Nanobody variants against a BrnT family toxin

The target was a BrnT family toxin from Actinomycetota.

Target sequence: MEIHSSALKHGVAVEDIEHAVRNAMVTDELDDDLRLYVGATRSASLLEVIVVVRGGKRSELAIHAKPMRKKYRRLLAGG

Starting nanobody, numbered sequentially like the target: QVQLQESGGGLVQPGGSLRLSCAASGTDDVLEIAGWYRQAPGKERELVASIYVDGMTRYAESVEGRFTISRDNVKNTLYLQMNSLKPEDTAMYYCRDFEDLSWGQGTQVTVSS

Predicted structure:
Amino acid sequence: MEIHSSALKHGVAVEDIEHAVRNAMVTDELDDDLRLYVGATRSASLLEVIVVVRGGKRSELAIHAKPMRKKYRRLLAGG
Amino acid sequence: QVQLQESGGGLVQPGGSLRLSCAASGTDDVLEIAGWYRQAPGKERELVASIYVDGMTRYAESVEGRFTISRDNVKNTLYLQMNSLKPEDTAMYYCRDFEDLSWGQGTQVTVSS
């Protein structure tokens, strides 16, 4: 996975982005081109990470990462 | 919560051009990472163009070379310039903020002779 500079604007370390994606608790296919991960940092804080994917492409690009907002809380609780 | 309002749709002949606008308002009025989607009748919404914090852009193959996404950070407005329009481009067009994931109400584009 590659990390685009836009994913770093909120101060989340590259290693925490990678940890959260690698160990994601939730993966939501937003559309054919965007995927949402929710996972923990190395210190157990929850991150939301948005990744650009292309159908059939092997390369993923993280474009957004920040502390998980409460609007995603529902995804963890199972509704 | 971001509120999004699209405009600029309409009826146009094949080969014509339209420019769509998306004005953002509400709490955190910033379209830093955003894109345009379209939904034709009976189809799912699809991403046609996106723009990122550093100004990098991406396009669906079906529109590359014909559509141009841009952003005015002062006005918090996202644009889609659509040139060389085809009947296949007929759809409701939506803007979306990729941080908030909110949708606008959409603006209809119809390409017909």
């Amino acid at each position: 996975m590659e990390i685009h500079s836009s994913a770093l604007k909120h101060g989340v370390a590259v290693e925490d982005i990678e940890h959260a994606v690698r160990n994601a608790m939730v993966t939501d296919e937003l559309d054919d081109d965007l995927r949402l991960y929710v996972g923990a940092t190395r210190s157990a804080s929850l991150l939301e990470v948005i990744v650009v994917v292309r159908g059939g492409k092997r390369s993923e690009l993280a474009i957004h990462a920040k502390p998980m907002r409460k609007k995603y809380r529902r995804l963890l609780a199972g509704g | 919560q971001v509120q999004l309002q699209e405009s600029g749709g309409g009826l146009v002949q094949p080969g014509g051009s339209l420019r769509l606008s998306c004005a953002a308002s509400g709490t955190d009025d910033v379209l830093e990472i955003a894109g345009w989607y379209r939904q034709a009748p009976g189809k799912e919404r699809e991403l046609v163009a996106s723009i990122y914090v550093d100004g990098m852009t991406r396009y669906a193959e079906s529109v590359e070379g014909r559509f141009t996404i841009s952003r005015d950070n002062v006005k918090n407005t996202l644009y889609l310039q659509m040139n060389s329009l085809k009947p296949e481009d007929t759809a409701m067009y939506y803007c979306r903020d990729f941080e908030d994931l909110s949708w606008g109400q959409g603006t209809q584009v119809t390409v017909s002779s």

Every structure and binding outcome here was predicted by computation, and none was measured in an assay.

The first variant carried R58E in the binder's CDR2, where the arginine only grazed the target's V52, R54 and L61. The predicted verdict was a gain over the starting design. The glutamate formed salt bridges with the target's R54 and R58, so reversing the charge probably suited this basic loop. The variant became the reference.

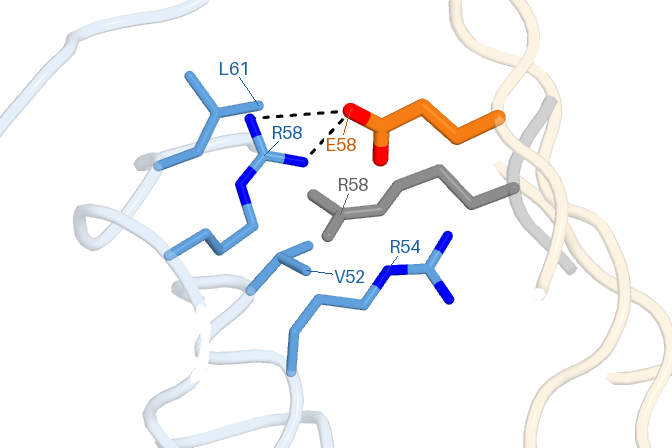
R58E beside the target's V52, R54, R58 and L61, with the old side chain gray, the new one orange and target residues blue. In every panel, a dashed line is a polar contact in that particular model; the text counts only contacts that most of the models share.

Y52G removed a CDR2 tyrosine that lay against the target's H4 and I63. Given this edit, the binder was predicted to bind far worse than the reference. No reliable pose emerged, which suggested that the complex depended on the surface the ring supplied.

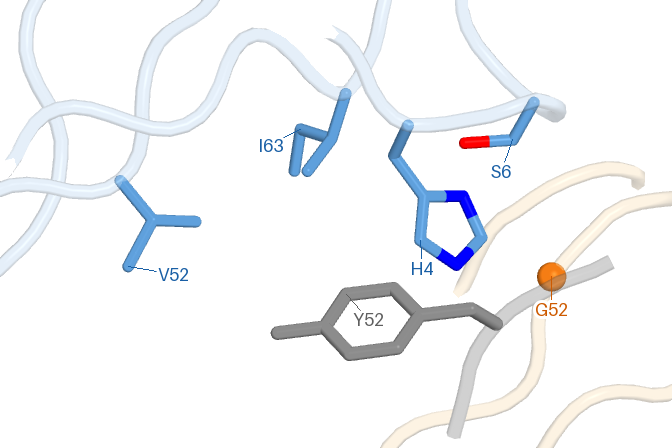
Y52G with the target's H4, S6, V52 and I63.

F98L and D100E came together in CDR3. The phenylalanine had rested on the target's L34 and I63, while the aspartate paired with its R69 and K71 and made a backbone hydrogen bond to K71. The variant showed greatly improved predicted binding. L98 touched I63 alone, and E100 kept the aspartate's partners. Elsewhere, the binder's L47 gained a backbone hydrogen bond to target D33, and its Y52 reached target L61. A smaller hydrophobe and a longer acid may have let the binder seat better, but neither edit could be credited separately. Both entered the reference.

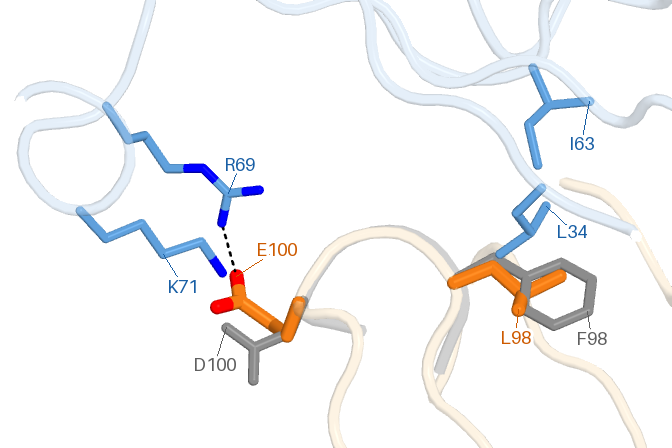
F98L and D100E with the target's L34, I63, R69 and K71.

Y52F took the hydroxyl from the tyrosine, which now contacted the target's H4, L61 and I63. Binding was expected to fall far below that of the reference. The phenylalanine retained only I63, the binder's V53 and E99 lost hydrogen bonds to target S6 and H10, and its L47 came away from target R54. The hydroxyl may have helped position the ring and its neighbors.

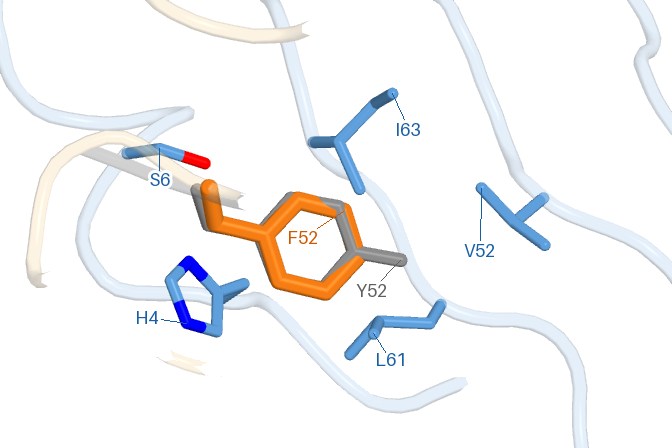
Y52F with the target's H4, S6, V52, L61 and I63.

E99I replaced a CDR3 glutamate that formed a salt bridge with the target's K9, hydrogen bonds with H10 and H64, and a backbone hydrogen bond with R69. Under this edit, predicted affinity dropped steeply. The complex could not be modelled with confidence, probably because a hydrocarbon side chain offered nothing to the lysine and histidines.

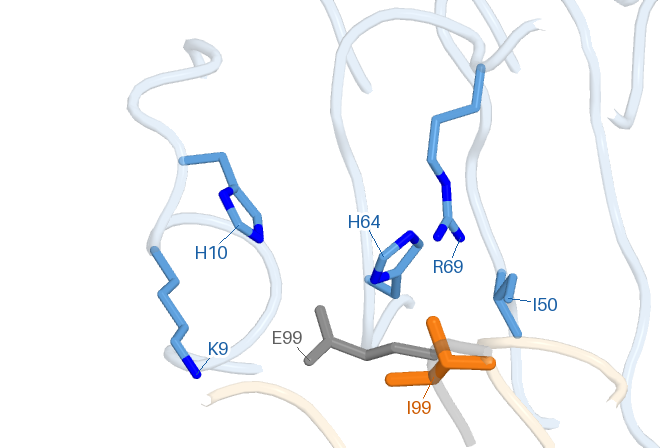
E99I with the target's K9, H10, I50, H64 and R69.

I33V in CDR1 was combined with L98I in CDR3. Both original residues leaned on the target's I63, and I33 also met its S6. The binder bearing this pair was predicted to hold the target far less well than the reference. V33 only brushed its former partners, and I98 shifted to target L34. In the framework, Y37 and L47 lost their hydrogen bonds to target D31 and D33. Poorer coverage of I63 was a plausible cause, though this variant could not apportion it between the edits.

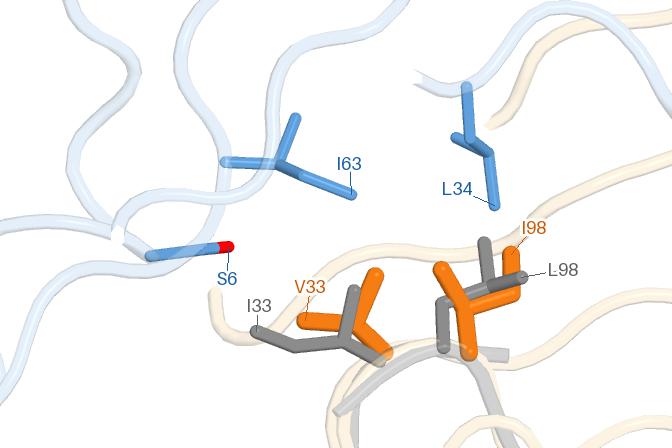
I33V and L98I with the target's S6, L34 and I63.

E100Y put an aromatic ring in place of the CDR3 acid that paired with the target's R69 and K71. The computed verdict was a heavy loss. No dependable pose was found, and the likely reason was that a bulky, neutral residue could not balance these positive charges.

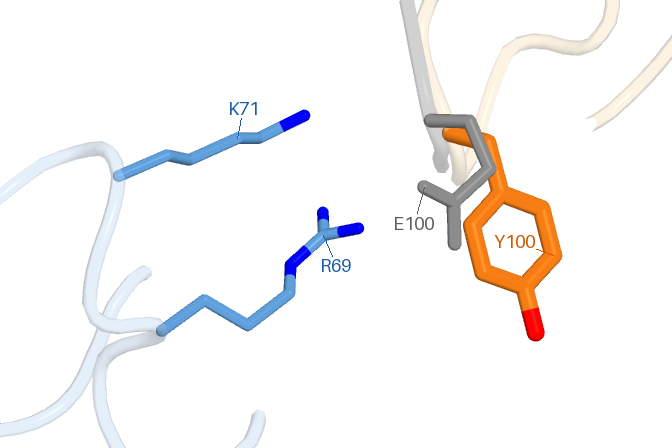
E100Y with the target's R69 and K71.

E58M exchanged the binder's glutamate, salt-bridged to the target's R58, for methionine. With this edit, the binder was predicted to bind worse than the reference. The methionine merely skimmed target V52 and L61, and the binder's L47 and Y52 lost their packing against target R54 and L61. Since arginine and methionine both trailed glutamate, the position appeared to reward negative charge more than a long side chain.

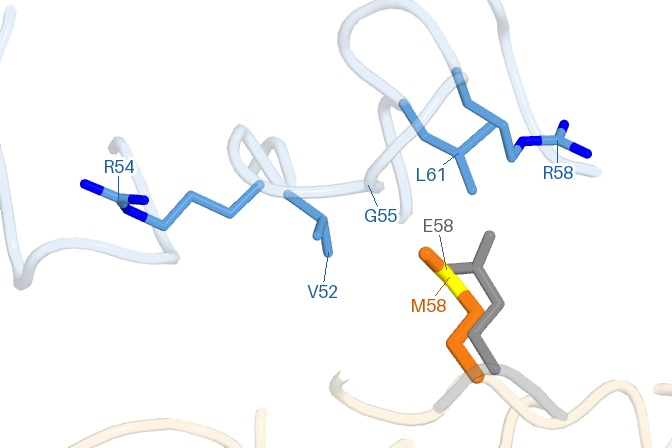
E58M with the target's V52, R54, G55, R58 and L61.

E99G deleted the side chain that engaged the target's K9, H10 and H64. The variant showed sharply reduced binding in the prediction and had no trustworthy pose. Glycine could not clash as isoleucine might, so the missing carboxylate was the simplest explanation for both results.

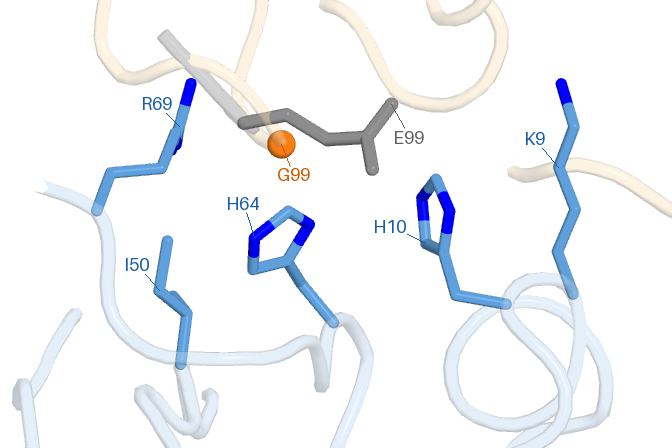
E99G with the target's K9, H10, I50, H64 and R69.

M56R altered a CDR2 methionine lying against the target's H4, and the accompanying E99D shortened the acid held by its K9, H10 and H64. Together they were expected to bring binding well beneath the reference. Modelling gave no convincing complex. Aspartate may have fallen short of its partners, or arginine may have been unwelcome beside H4, and the two possibilities were not separated.

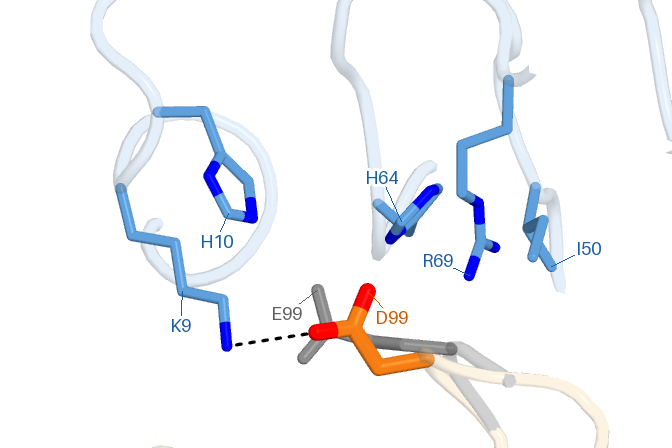
E99D with the target's K9, H10, I50, H64 and R69.

R96K swapped one base for another in CDR3, where the arginine formed a salt bridge with the target's D31. Predicted affinity moved downward. The lysine lost that bridge and made only glancing contact with target L34. The binder's Y37 also let go of D31, although a close approach of like charges between its E44 and target D32 was relieved. The reach and broad hydrogen-bonding head of arginine probably mattered beyond its charge.

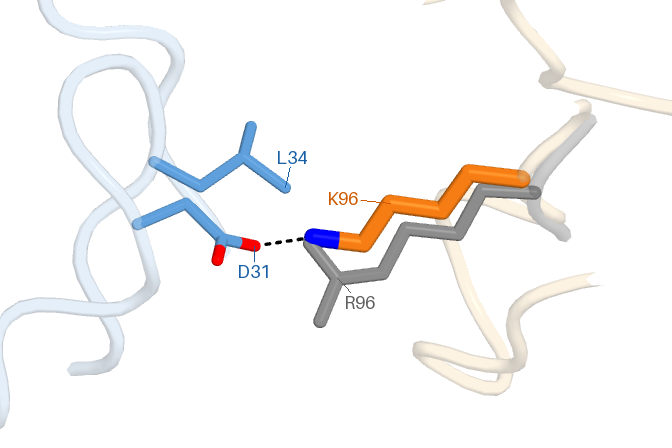
R96K with the target's D31 and L34.

Y52H placed a smaller, more polar ring where the tyrosine covered the target's H4, L61 and I63. This binder was predicted to adhere much more weakly than the reference, and its pose was unresolved. Histidine presumably matched neither the length nor the nonpolar face of tyrosine.

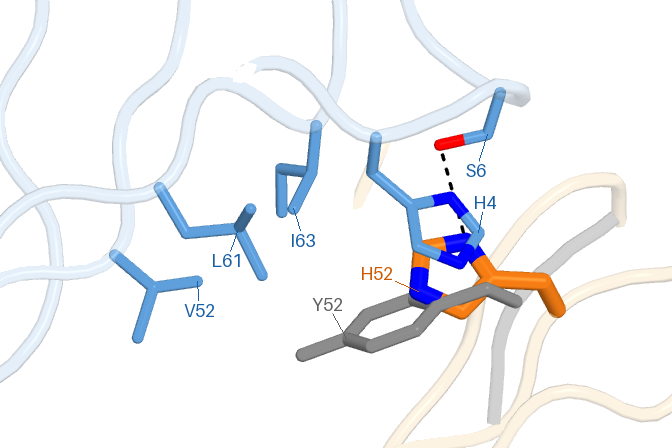
Y52H with the target's H4, S6, V52, L61 and I63.

V53L lengthened a CDR2 residue that rested on the target's S6 and hydrogen-bonded to it through the backbone. The verdict from the calculation was a gain. Leucine preserved both interactions and extended to target K9, while the binder's M56 lost touch with target H4. The added packing along this target helix probably outweighed that loss, and V53L was carried into the reference.

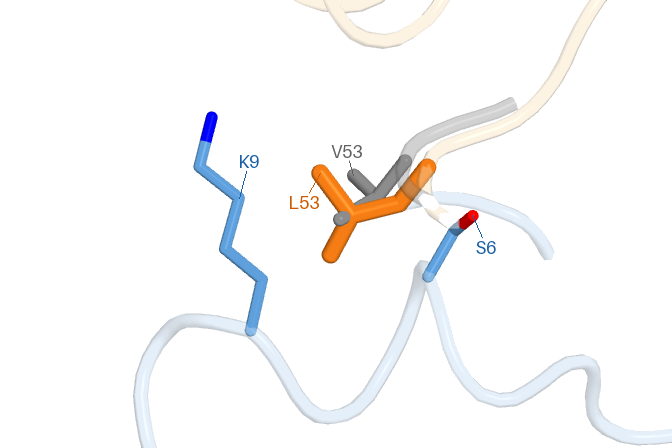
V53L with the target's S6 and K9.

Y52F was then tried on the updated reference, whose tyrosine still contacted the target's H4, L61 and I63. Given the edit, the binder was expected to bind much worse. This time the ring kept its partners, and the binder's E100 recovered a salt bridge to target K71 that the reference now lacked. However, the hydrogen bonds from binder positions 53 and 99 to target S6 and H10 disappeared again. The hydroxyl's role seemed indirect, as no hydrogen bond of its own accounted for the result.

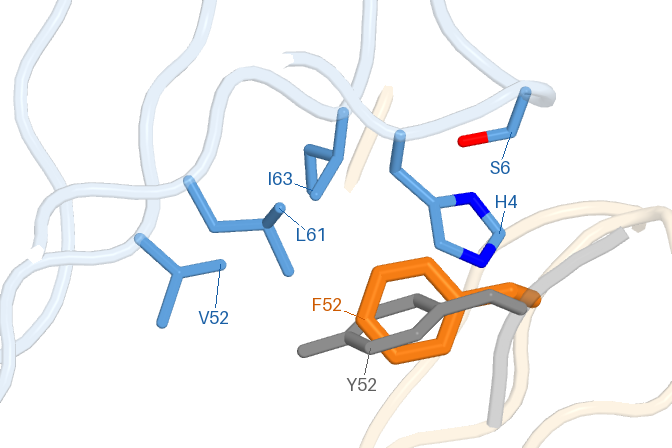
Y52F in the L53 background, with the target's H4, S6, V52, L61 and I63.

E99I was also repeated in this background, removing the glutamate bound to the target's K9, H10 and H64. The variant showed much weaker predicted binding. Isoleucine settled against target I63 and H64 with none of the former polar bonds. The binder's Y37 moved from target D31 to D33, and its L47 lost the backbone bond to D33. Nonpolar contact apparently could not replace the glutamate's network.

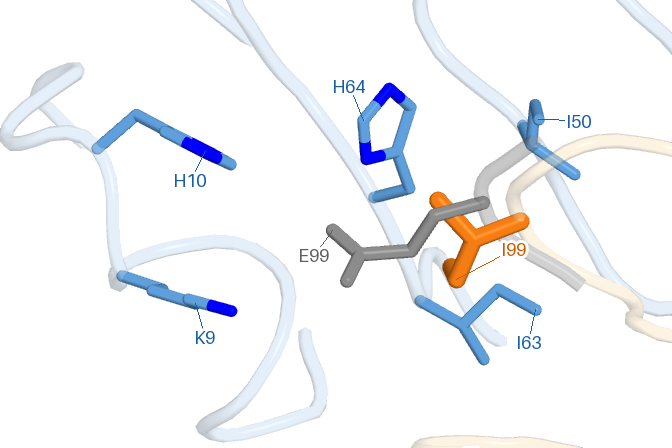
E99I in the L53 background, with the target's K9, H10, I50, I63 and H64.

L98I, now alone, changed the branching of the CDR3 leucine that lay on the target's I63. Binding was expected to decrease steeply relative to the reference. As before, isoleucine turned to target L34, and the binder's Y37 and L47 lost their bonds to target D31 and D33. New contacts from its E32, M56 and E100 did not compensate. This edit was therefore enough for a large predicted loss without I33V, perhaps because branching next to the backbone steered the side chain away from I63.

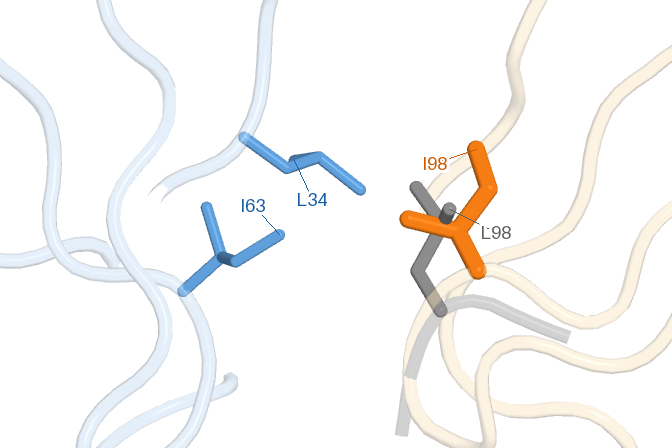
L98I with the target's L34 and I63.

L101I made the same exchange at a CDR3 leucine that packed against the target's L30 and I50. Under it, computed affinity fell a long way. Isoleucine held L30 but not I50, the binder's Y37 slid from target D31 to D33, and its L47 lost the backbone bond there. Leucine's shape seemed necessary to span this hydrophobic patch and keep the framework aligned.

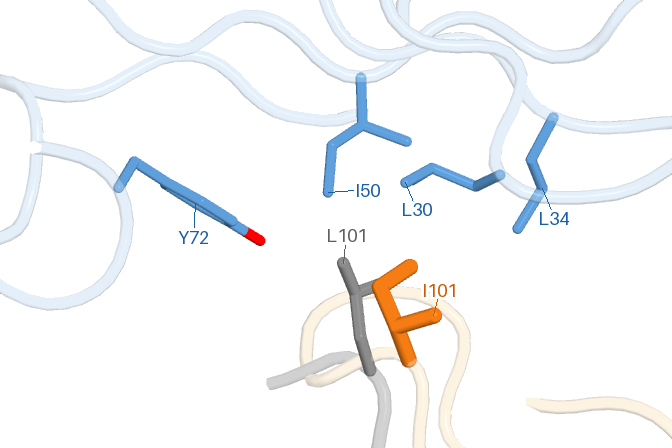
L101I with the target's L30, L34, I50 and Y72.

I33V and Y52F were next combined, trimming residues that shared the target's I63. The isoleucine also touched target S6, and the tyrosine target H4 and L61. The binder bearing both was predicted to bind less tightly than the reference. V33 kept only I63, F52 gave up L61, and the binder's L53 detached from target S6 and K9, which probably contributed to the decline. The contacts did not explain why the loss was milder than with Y52F alone.

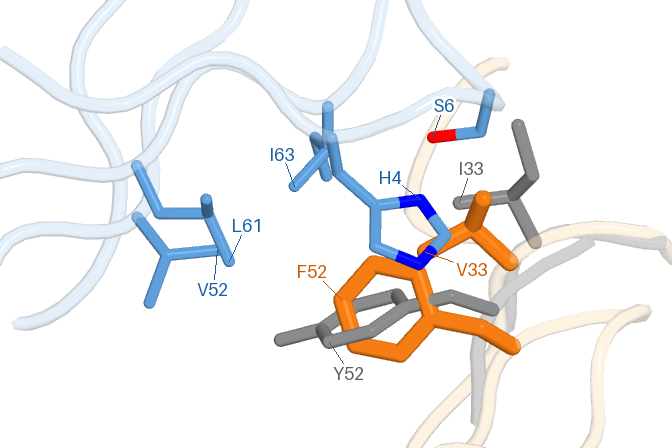
I33V and Y52F with the target's H4, S6, V52, L61 and I63.

S50W replaced a small CDR2 serine that hydrogen-bonded to the target's R54. The predicted verdict was a large loss. Tryptophan pressed against target D33, V52 and R54, but the serine's bond was gone, as was the backbone bond between the binder's L47 and target D33. Its bulk probably crowded a place better served by close polar contacts.

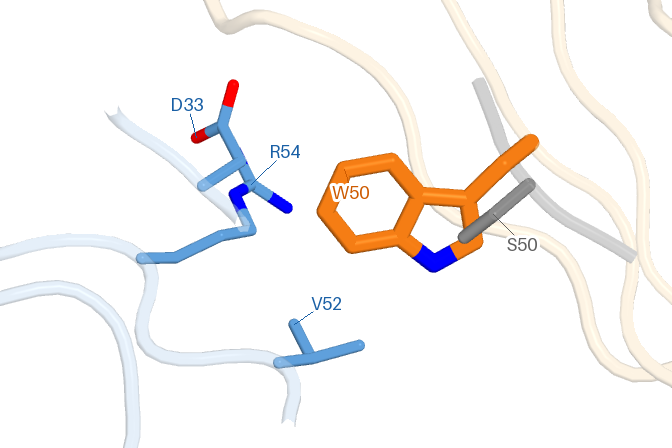
S50W with the target's D33, V52 and R54.

The best design overall carried V53L, R58E, F98L and D100E. It was predicted to bind far better than the starting nanobody, with moderate confidence in the modelled interface.

Final sequence: QVQLQESGGGLVQPGGSLRLSCAASGTDDVLEIAGWYRQAPGKERELVASIYLDGMTEYAESVEGRFTISRDNVKNTLYLQMNSLKPEDTAMYYCRDLEELSWGQGTQVTVSS

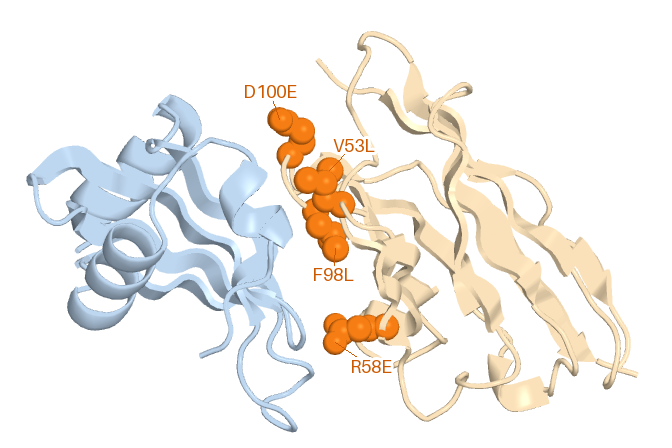
The final complex, with the target pale blue, the binder pale orange and the side chains that differ from the start as orange spheres.

The predictions favored a binder that answered the target's charged residues with side chains of the right charge and reach. Glutamate was preferred at binder position 99 for the target's K9, H10 and H64, at 100 for its R69 and K71, and at 58 for its basic R54 and R58 loop. Arginine at 96, alongside the framework's Y37, served the target's D31. The nonpolar contacts depended on shape, with tyrosine at binder position 52 over target H4, L61 and I63, leucine at 98 and isoleucine at 33 on I63, leucine at 101 across L30 and I50, and leucine at 53 along S6 and K9. A small serine at 50 suited target R54.

The predictions disfavored neutralizing those glutamates, adding bulk at 50, and several edits that look conservative: phenylalanine at 52, lysine at 96, and isoleucine at 98 or 101. Many of these also disturbed hydrogen bonds elsewhere, so the favored side chains were those that fitted locally while leaving the binder's Y37 and L47 seated on the target's D31 and D33.